Scientist: The target is a DUF2969 domain-containing protein from Carnobacterium.

Target sequence: MSKGNKKIQVEVKETPNNREGFVELELYVNDEKIGQLQQEEGQTVTVKTNSGTESKVRTVDEGINKLIMDYNLYQM

Starting antibody Fv, with heavy (HC) and light (LC) chains each numbered sequentially: VH: QVQLVQSGAEVKKPGASVKVSCKAFGYSSTSSYIHWVRQAPGQGLEWVGWISTSKGRTNYAQKFQGRVTMTRDTSISTAYMELSRLRSDDTAVYYCARSLWSLPWLYIWGQGTMVTVSS VL: DIQMTQSPSSVSASVGDRVTIACRASESIELSLNWYQQRPGKAPQLLIYAAELLKSGVPSRFSGSGSGTDFTLTINSLQPEDFATYYCQQYRSSPLTFGGGTKLEIK

Predicted starting complex, target first:
Amino acid sequence: MSKGNKKIQVEVKETPNNREGFVELELYVNDEKIGQLQQEEGQTVTVKTNSGTESKVRTVDEGINKLIMDYNLYQM
Amino acid sequence: QVQLVQSGAEVKKPGASVKVSCKAFGYSSTSSYIHWVRQAPGQGLEWVGWISTSKGRTNYAQKFQGRVTMTRDTSISTAYMELSRLRSDDTAVYYCARSLWSLPWLYIWGQGTMVTVSS
Amino acid sequence: DIQMTQSPSSVSASVGDRVTIACRASESIELSLNWYQQRPGKAPQLLIYAAELLKSGVPSRFSGSGSGTDFTLTINSLQPEDFATYYCQQYRSSPLTFGGGTKLEIK
Repeated sequence: MSKGNKKIQVEVKETPNNREGFVELELYVNDEKIGQLQQEEGQTVTVKTNSGTESKVRTVDEGINKLIMDYNLYQM
Repeated sequence: QVQLVQSGAEVKKPGASVKVSCKAFGYSSTSSYIHWVRQAPGQGLEWVGWISTSKGRTNYAQKFQGRVTMTRDTSISTAYMELSRLRSDDTAVYYCARSLWSLPWLYIWGQGTMVTVSS
Repeated sequence: DIQMTQSPSSVSASVGDRVTIACRASESIELSLNWYQQRPGKAPQLLIYAAELLKSGVPSRFSGSGSGTDFTLTINSLQPEDFATYYCQQYRSSPLTFGGGTKLEIK
């Protein structure tokens, strides 16, 4: 079967807006930015897609999965 | 680009203490953890603990509780691990590694610091 | 503590071979598993996170799979630079724990 042609390469990059009590991450899939995540300490994670849709998840892992799922659906 | 540079190799006698430093270059973040992971010669990886760079909070593996102290100096983007009452089985390469406080992926590693404990 | 068991402890293979390394957790860690590569004399490097997501820049011949307790790392078409030791690591709960490592030797 596949030789890995369709492997998803993921890079999570911190933005310059990271500071005490606040994390902001950009998610890249195959070198394309697909959205971002923000979390204030003690709060849930805000997930922002490229289309501007916002949602809340409990963990950064869940946010990454959500962005990848949304990316895959957009690609159909 | 963020890099972690560690202090040089140390040779210590049993009963002494060692303090290893880990300086971050190219990016200073108050939202990260610095983890310490050691590797005895020819052995696998063993997690020692982490320190949050923003608040200085620490979490130590139970095995090291009472012998390890992790600190940081945010003004020079440097984290430290001090291990006391050294014994020969503490001989290892000690790595620092960076993760986000909310995502413990060890995605940036220092070069390692060899600590040798011998009589 | 969550114990991570890797198998085999070492494997000898030829360039071009397909190699599979297994990692088992003592309890469910869902997808909270990383794979690291450590070349001789070097620090470990993150290859795969969340069980299956390749870090950018990692060659596509590497793949990860699994969830819950059973995970695998697969290397297709082994290259000379893949000679290294591979570690799995769970991040579901503190303390972080690593598998014992799998040393890959090229014939």

All structures and binding effects here come from prediction, not from laboratory measurement.

What does HC Y107K do in CDR-H3?

Colleague: Predicted binding is stronger. The tyrosine only grazes target Glu14, whereas lysine forms a salt bridge with target Glu11 and a hydrogen bond to the Val12 backbone. A flexible, positive side chain seems to suit this acidic strand. This candidate becomes the parent sequence.

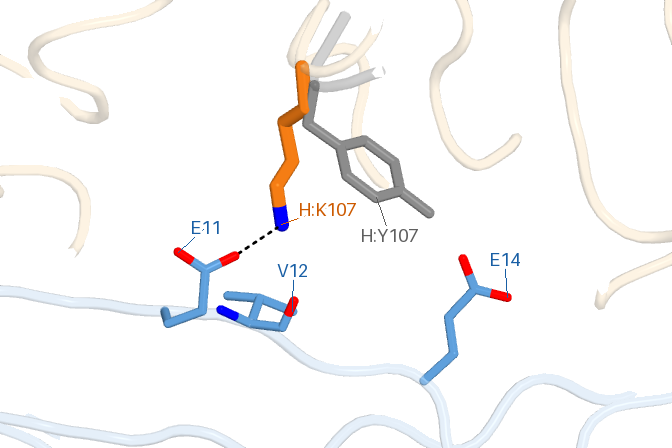
HC Y107K beside target Glu11, Val12 and Glu14, with the old side chain gray, the new one orange and target residues blue. The close-ups each come from a single predicted structure, whose polar contacts are dashed; the discussion ignores those that don't recur across predictions.

Scientist: What about HC S28N/S31A in CDR-H1?

Colleague: It ranks about the same, so the parent sequence stays. HC Asn28 hydrogen-bonds to the backbone of target Asn18, where serine has no steady contact. HC Ala31 rests against Asn18 but gives up serine's bond to the target Arg19 backbone, so gain and loss may cancel.

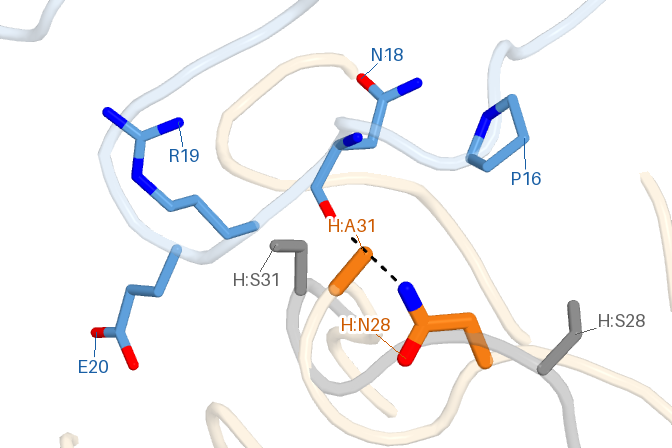
HC S28N/S31A near target Pro16, Asn18, Arg19 and Glu20, with the old binder overlaid on the new pose.

Scientist: And HC S29L/R98E, in CDR-H1 and CDR-H3?

Colleague: Computed binding goes down sharply, and the pair is dropped. In the parent sequence, HC Ser29 brushes target Glu14 and Asn18, while HC Arg98 forms a salt bridge with Glu14. Glutamate would probably repel that partner, but the candidate cannot be placed reliably, and neither replacement is tested alone.

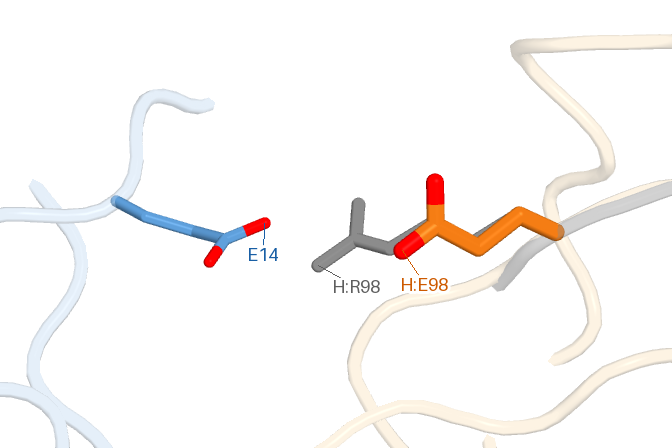
HC R98E beside target Glu14, with the candidate overlaid on the earlier pose.

Scientist: How does HC S52T/P104F fare, in CDR-H2 and CDR-H3?

Colleague: Predicted binding is essentially unchanged, and the pair is not kept. Unlike serine, HC Thr52 hydrogen-bonds to target Glu20 and lies against it. Neither residue at HC 104 makes steady contact. Other contacts form along the target's Asn18 to Glu20 loop, but HC Trp101 loses target Gln39.

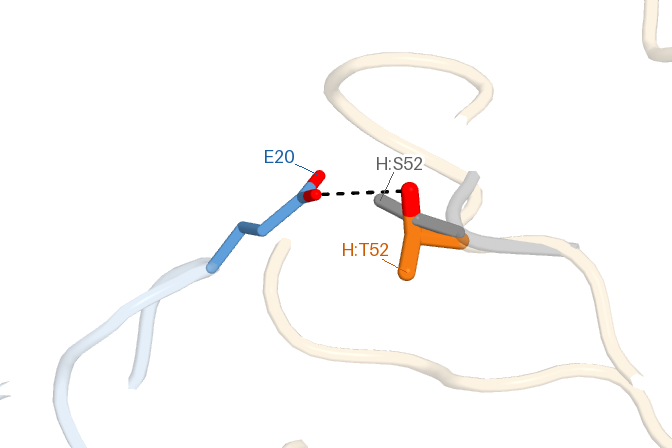
HC S52T beside target Glu20, with the old binder overlaid on the new pose.

Scientist: What if HC P104F comes alone?

Colleague: It also ranks level with the parent sequence, which stays. Phenylalanine, like proline, finds no lasting partner. HC Ser52 and Ser54 gain hydrogen bonds to target Glu20, perhaps offset by lost CDR-H3 contacts with target Glu11, Leu25 and Gln39.

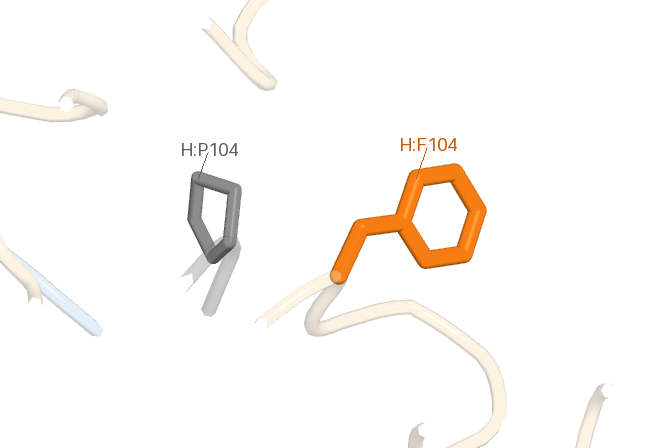
HC P104F, with no target residue near enough to draw.

Scientist: What happens with LC Y49Q, in the framework?

Colleague: Computed binding holds steady, and tyrosine is retained. Glutamine keeps the hydrogen bond to the target Val10 backbone, while losing the ring's packing there and the bond to the Glu11 backbone. Those extra contacts apparently matter little.

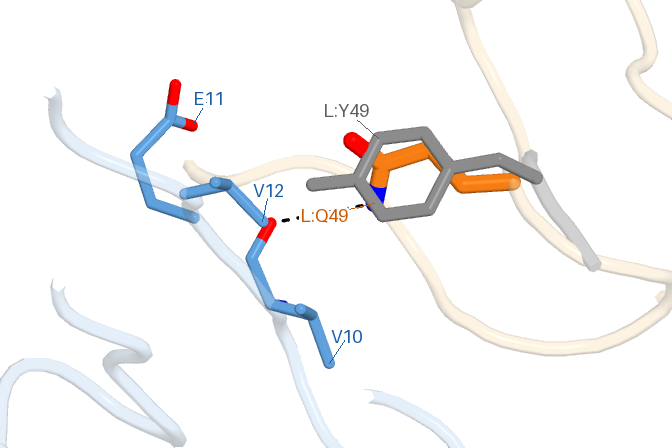
LC Y49Q beside target Val10, Glu11 and Val12.

Scientist: Suppose a CDR-H2 replacement joins some earlier ones, giving HC S28N/S31A/K55R/P104F?

Colleague: That is predicted to strengthen binding, and all four enter the parent sequence. The pose shifts. HC Arg55 keeps lysine's salt bridge with target Glu41 and adds packing and backbone hydrogen bonding with Glu20, which HC Tyr33 and Ser52 now also engage. HC Ala31 trades serine's hydrogen bond for packing against target Asn18 and Arg19, HC Asn28 skims target Pro16, and HC Phe104 has no steady contact. HC Lys107 loses its salt bridge.

Arginine's broad, charged end plausibly suits this acidic loop, and the other replacements are neutral in earlier candidates. Still, K55R is never isolated, so the gain belongs to the combination.

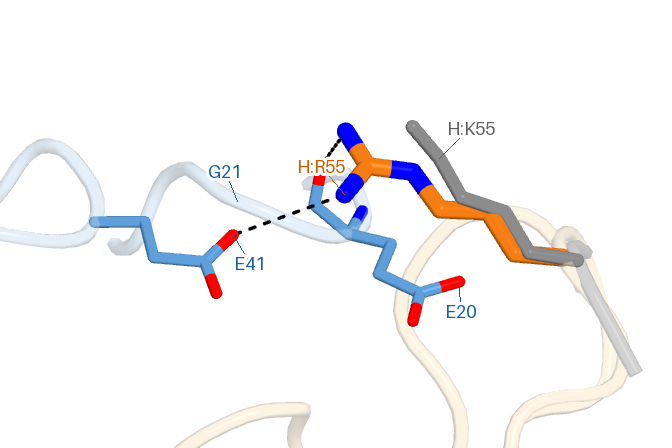
HC K55R near target Glu20, Gly21 and Glu41, with the old binder overlaid on the new pose.

Scientist: How does HC S52T do by itself on this parent sequence?

Colleague: It ranks worse and is set aside. Threonine keeps serine's hydrogen bond to target Glu20 and adds packing, but HC Tyr33 and Ser54 lose their hydrogen bonds to that glutamate. In this setting, the extra methyl group may disturb a shared network.

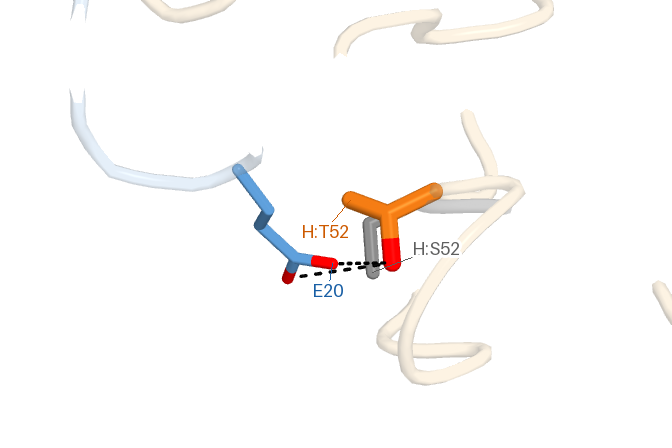
HC S52T beside target Glu20.

Scientist: And HC R55Y, in the same loop?

Colleague: Predicted binding is weaker, so arginine stays. Tyrosine still leans on target Glu20 but lacks arginine's hydrogen bonds there and its salt bridge with Glu41. HC Arg57 loses its bridge to target Glu41 too. Bulk seems a poor substitute for positive charge here.

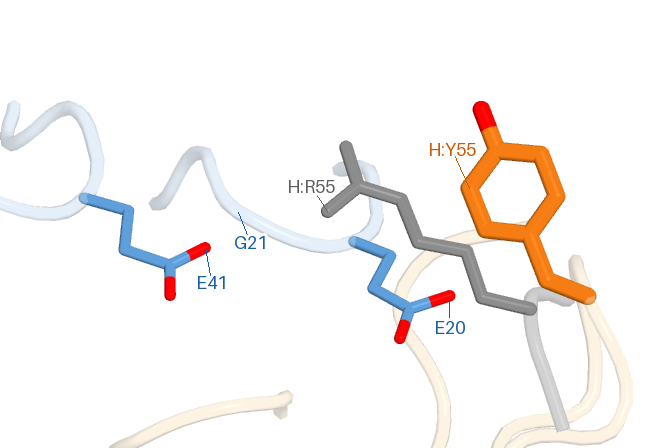
HC R55Y near target Glu20, Gly21 and Glu41.

Scientist: What does HC S102P do in CDR-H3?

Colleague: Computed binding goes up, and proline joins the parent sequence. Serine only grazes target Val23 and proline has no steady contact, so direct interactions don't explain it. Proline restricts the backbone and may favor a useful loop shape: nearby HC Leu100 now sits against target Val23. At target Glu20, HC Tyr33 lets go while HC Ser54 switches to packing and bonding through its backbone.

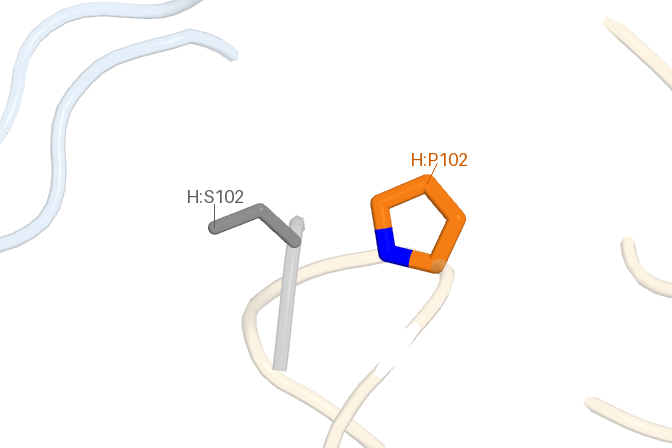
HC S102P, with the old binder overlaid on the new pose and no target residue near enough to draw.

Scientist: What about HC S52T together with LC L31I, in CDR-L1?

Colleague: This candidate ranks better, and both replacements carry forward. HC Thr52 again adds packing to the hydrogen bond with target Glu20. LC Ile31, like leucine, scarcely reaches target Asp61 and Asn65, and HC Lys107 loses its bond to target Val12.

The bonds that threonine disrupts in the earlier candidate are already absent from this parent sequence, which may make it easier to accommodate. With two replacements on a changed background, though, neither can take the credit.

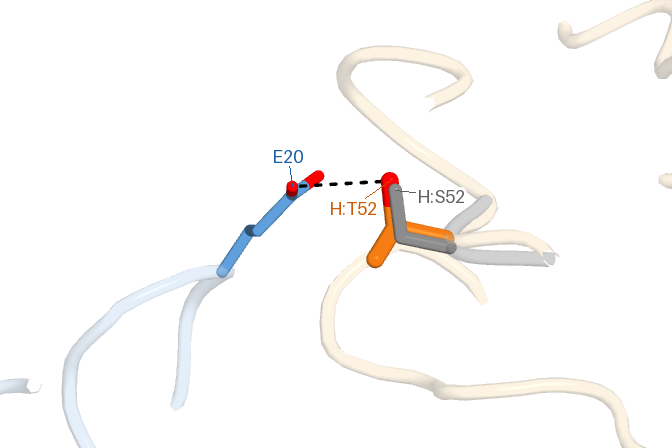
HC S52T next to target Glu20.

Scientist: How does HC S54G/W105R fare, in CDR-H2 and CDR-H3?

Colleague: Predicted binding is much weaker, and the pair is discarded. HC Trp105 covers target Val12, Val60 and Ile64 and hydrogen-bonds to Asp61, whereas arginine offers only a bond to the Val12 backbone. HC Gly54 also loses most of serine's contact with target Glu20. Swapping a large ring for a charge on a hydrophobic patch is probably costly, though the glycine may contribute.

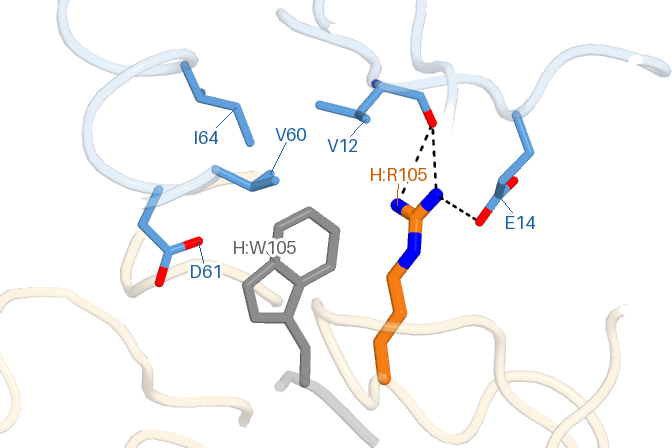
HC W105R among target Val12, Glu14, Val60, Asp61 and Ile64.

Scientist: And HC T52D, in CDR-H2?

Colleague: It ranks far worse, so threonine remains. Aspartate loses both the hydrogen bond and the packing with target Glu20, likely because the two negative charges repel. That glutamate also loses its bond from the HC Arg55 backbone and its salt bridge with HC Arg57.

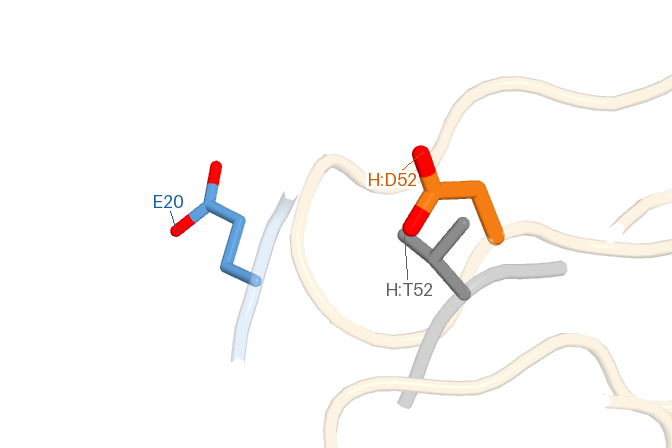
HC T52D beside target Glu20.

Scientist: What happens with LC L53Y, in CDR-L2?

Colleague: It is predicted to weaken binding and is not adopted. Leucine rests on Ile64 in the target's helix, while tyrosine instead lies against Asn65 and hydrogen-bonds to it. The new polar contact apparently doesn't repay the lost hydrophobic one.

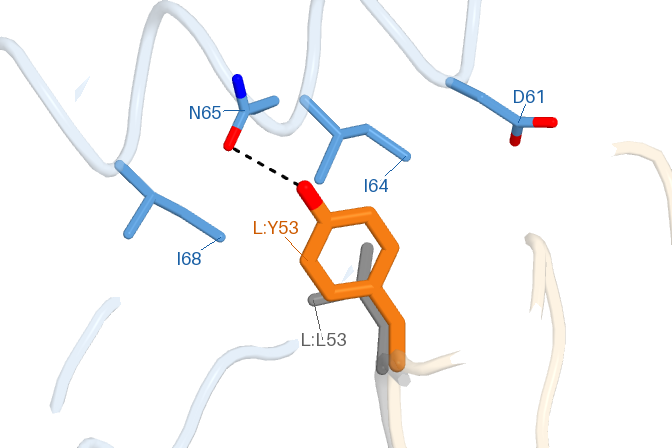
LC L53Y near target Asp61, Ile64, Asn65 and Ile68.

Scientist: What about HC R55G in CDR-H2, with LC E30M in CDR-L1?

Colleague: Computed binding goes down steeply, and the parent sequence stands. HC Gly55 keeps its backbone hydrogen bond to target Glu20 but loses arginine's packing and salt bridge there. LC Met30 replaces a like-charge approach to target Glu62 with packing, yet sacrifices a salt bridge with target Arg58. Either lost charge pair could matter, and their effects can't be separated.

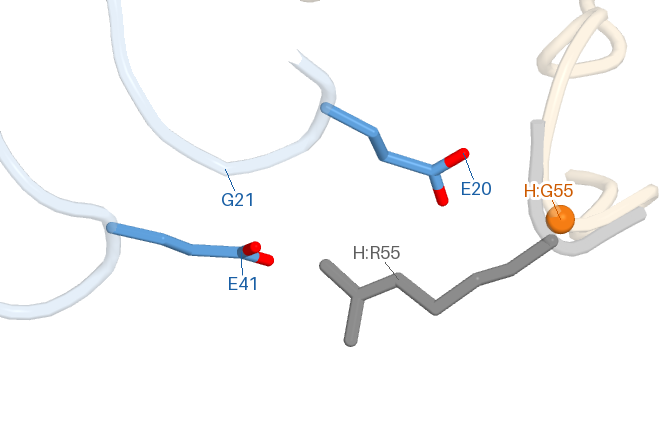
HC R55G near target Glu20, Gly21 and Glu41.

Scientist: Which candidate is best overall?

Colleague: The one carrying HC S28N/S31A/S52T/K55R/S102P/P104F/Y107K and LC L31I. It ranks far better than the start, with a confidently predicted interface.

Its sequence is: VH: QVQLVQSGAEVKKPGASVKVSCKAFGYNSTASYIHWVRQAPGQGLEWVGWITTSRGRTNYAQKFQGRVTMTRDTSISTAYMELSRLRSDDTAVYYCARSLWPLFWLKIWGQGTMVTVSS VL: DIQMTQSPSSVSASVGDRVTIACRASESIEISLNWYQQRPGKAPQLLIYAAELLKSGVPSRFSGSGSGTDFTLTINSLQPEDFATYYCQQYRSSPLTFGGGTKLEIK

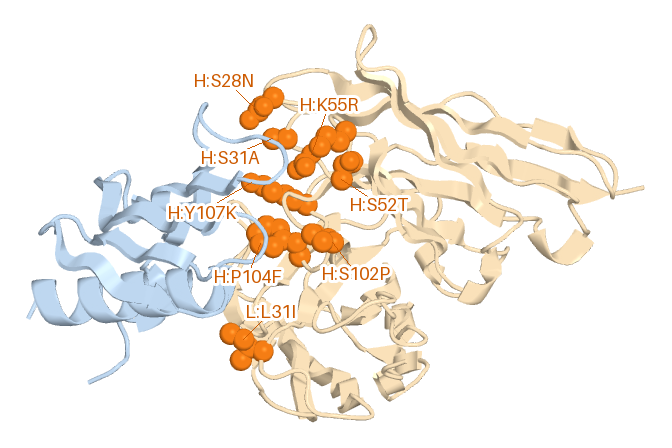
The whole final complex, with the target pale blue, the binder pale orange and side chains that differ from the start as orange spheres.

Scientist: So what does this target want from a binder?

Colleague: The predictions favor positive charge facing its glutamates: HC Arg55 and Arg57 around target Glu20 and Glu41, and HC Arg98 at target Glu14. HC Lys107 helps when introduced, although its contacts don't persist. HC 52 suits a small hydroxyl side chain, with the choice of serine or threonine apparently depending on its neighbors.

They also favor hydrophobic coverage. HC Leu100 and Trp101 meet target Val23, while HC Phe104, HC Trp105 and LC Leu53 share the patch formed by target Val12, Val60 and Ile64. LC Tyr91 hydrogen-bonds to adjacent target Asp61, and HC Pro102 may support the shape of CDR-H3.

The predictions argue against aspartate at HC 52 and tyrosine at HC 55 or LC 53. With less certainty, because those replacements come in pairs, they also argue against reversing the charge of HC Arg98, trimming HC Arg55 to glycine or putting a charge in place of HC Trp105.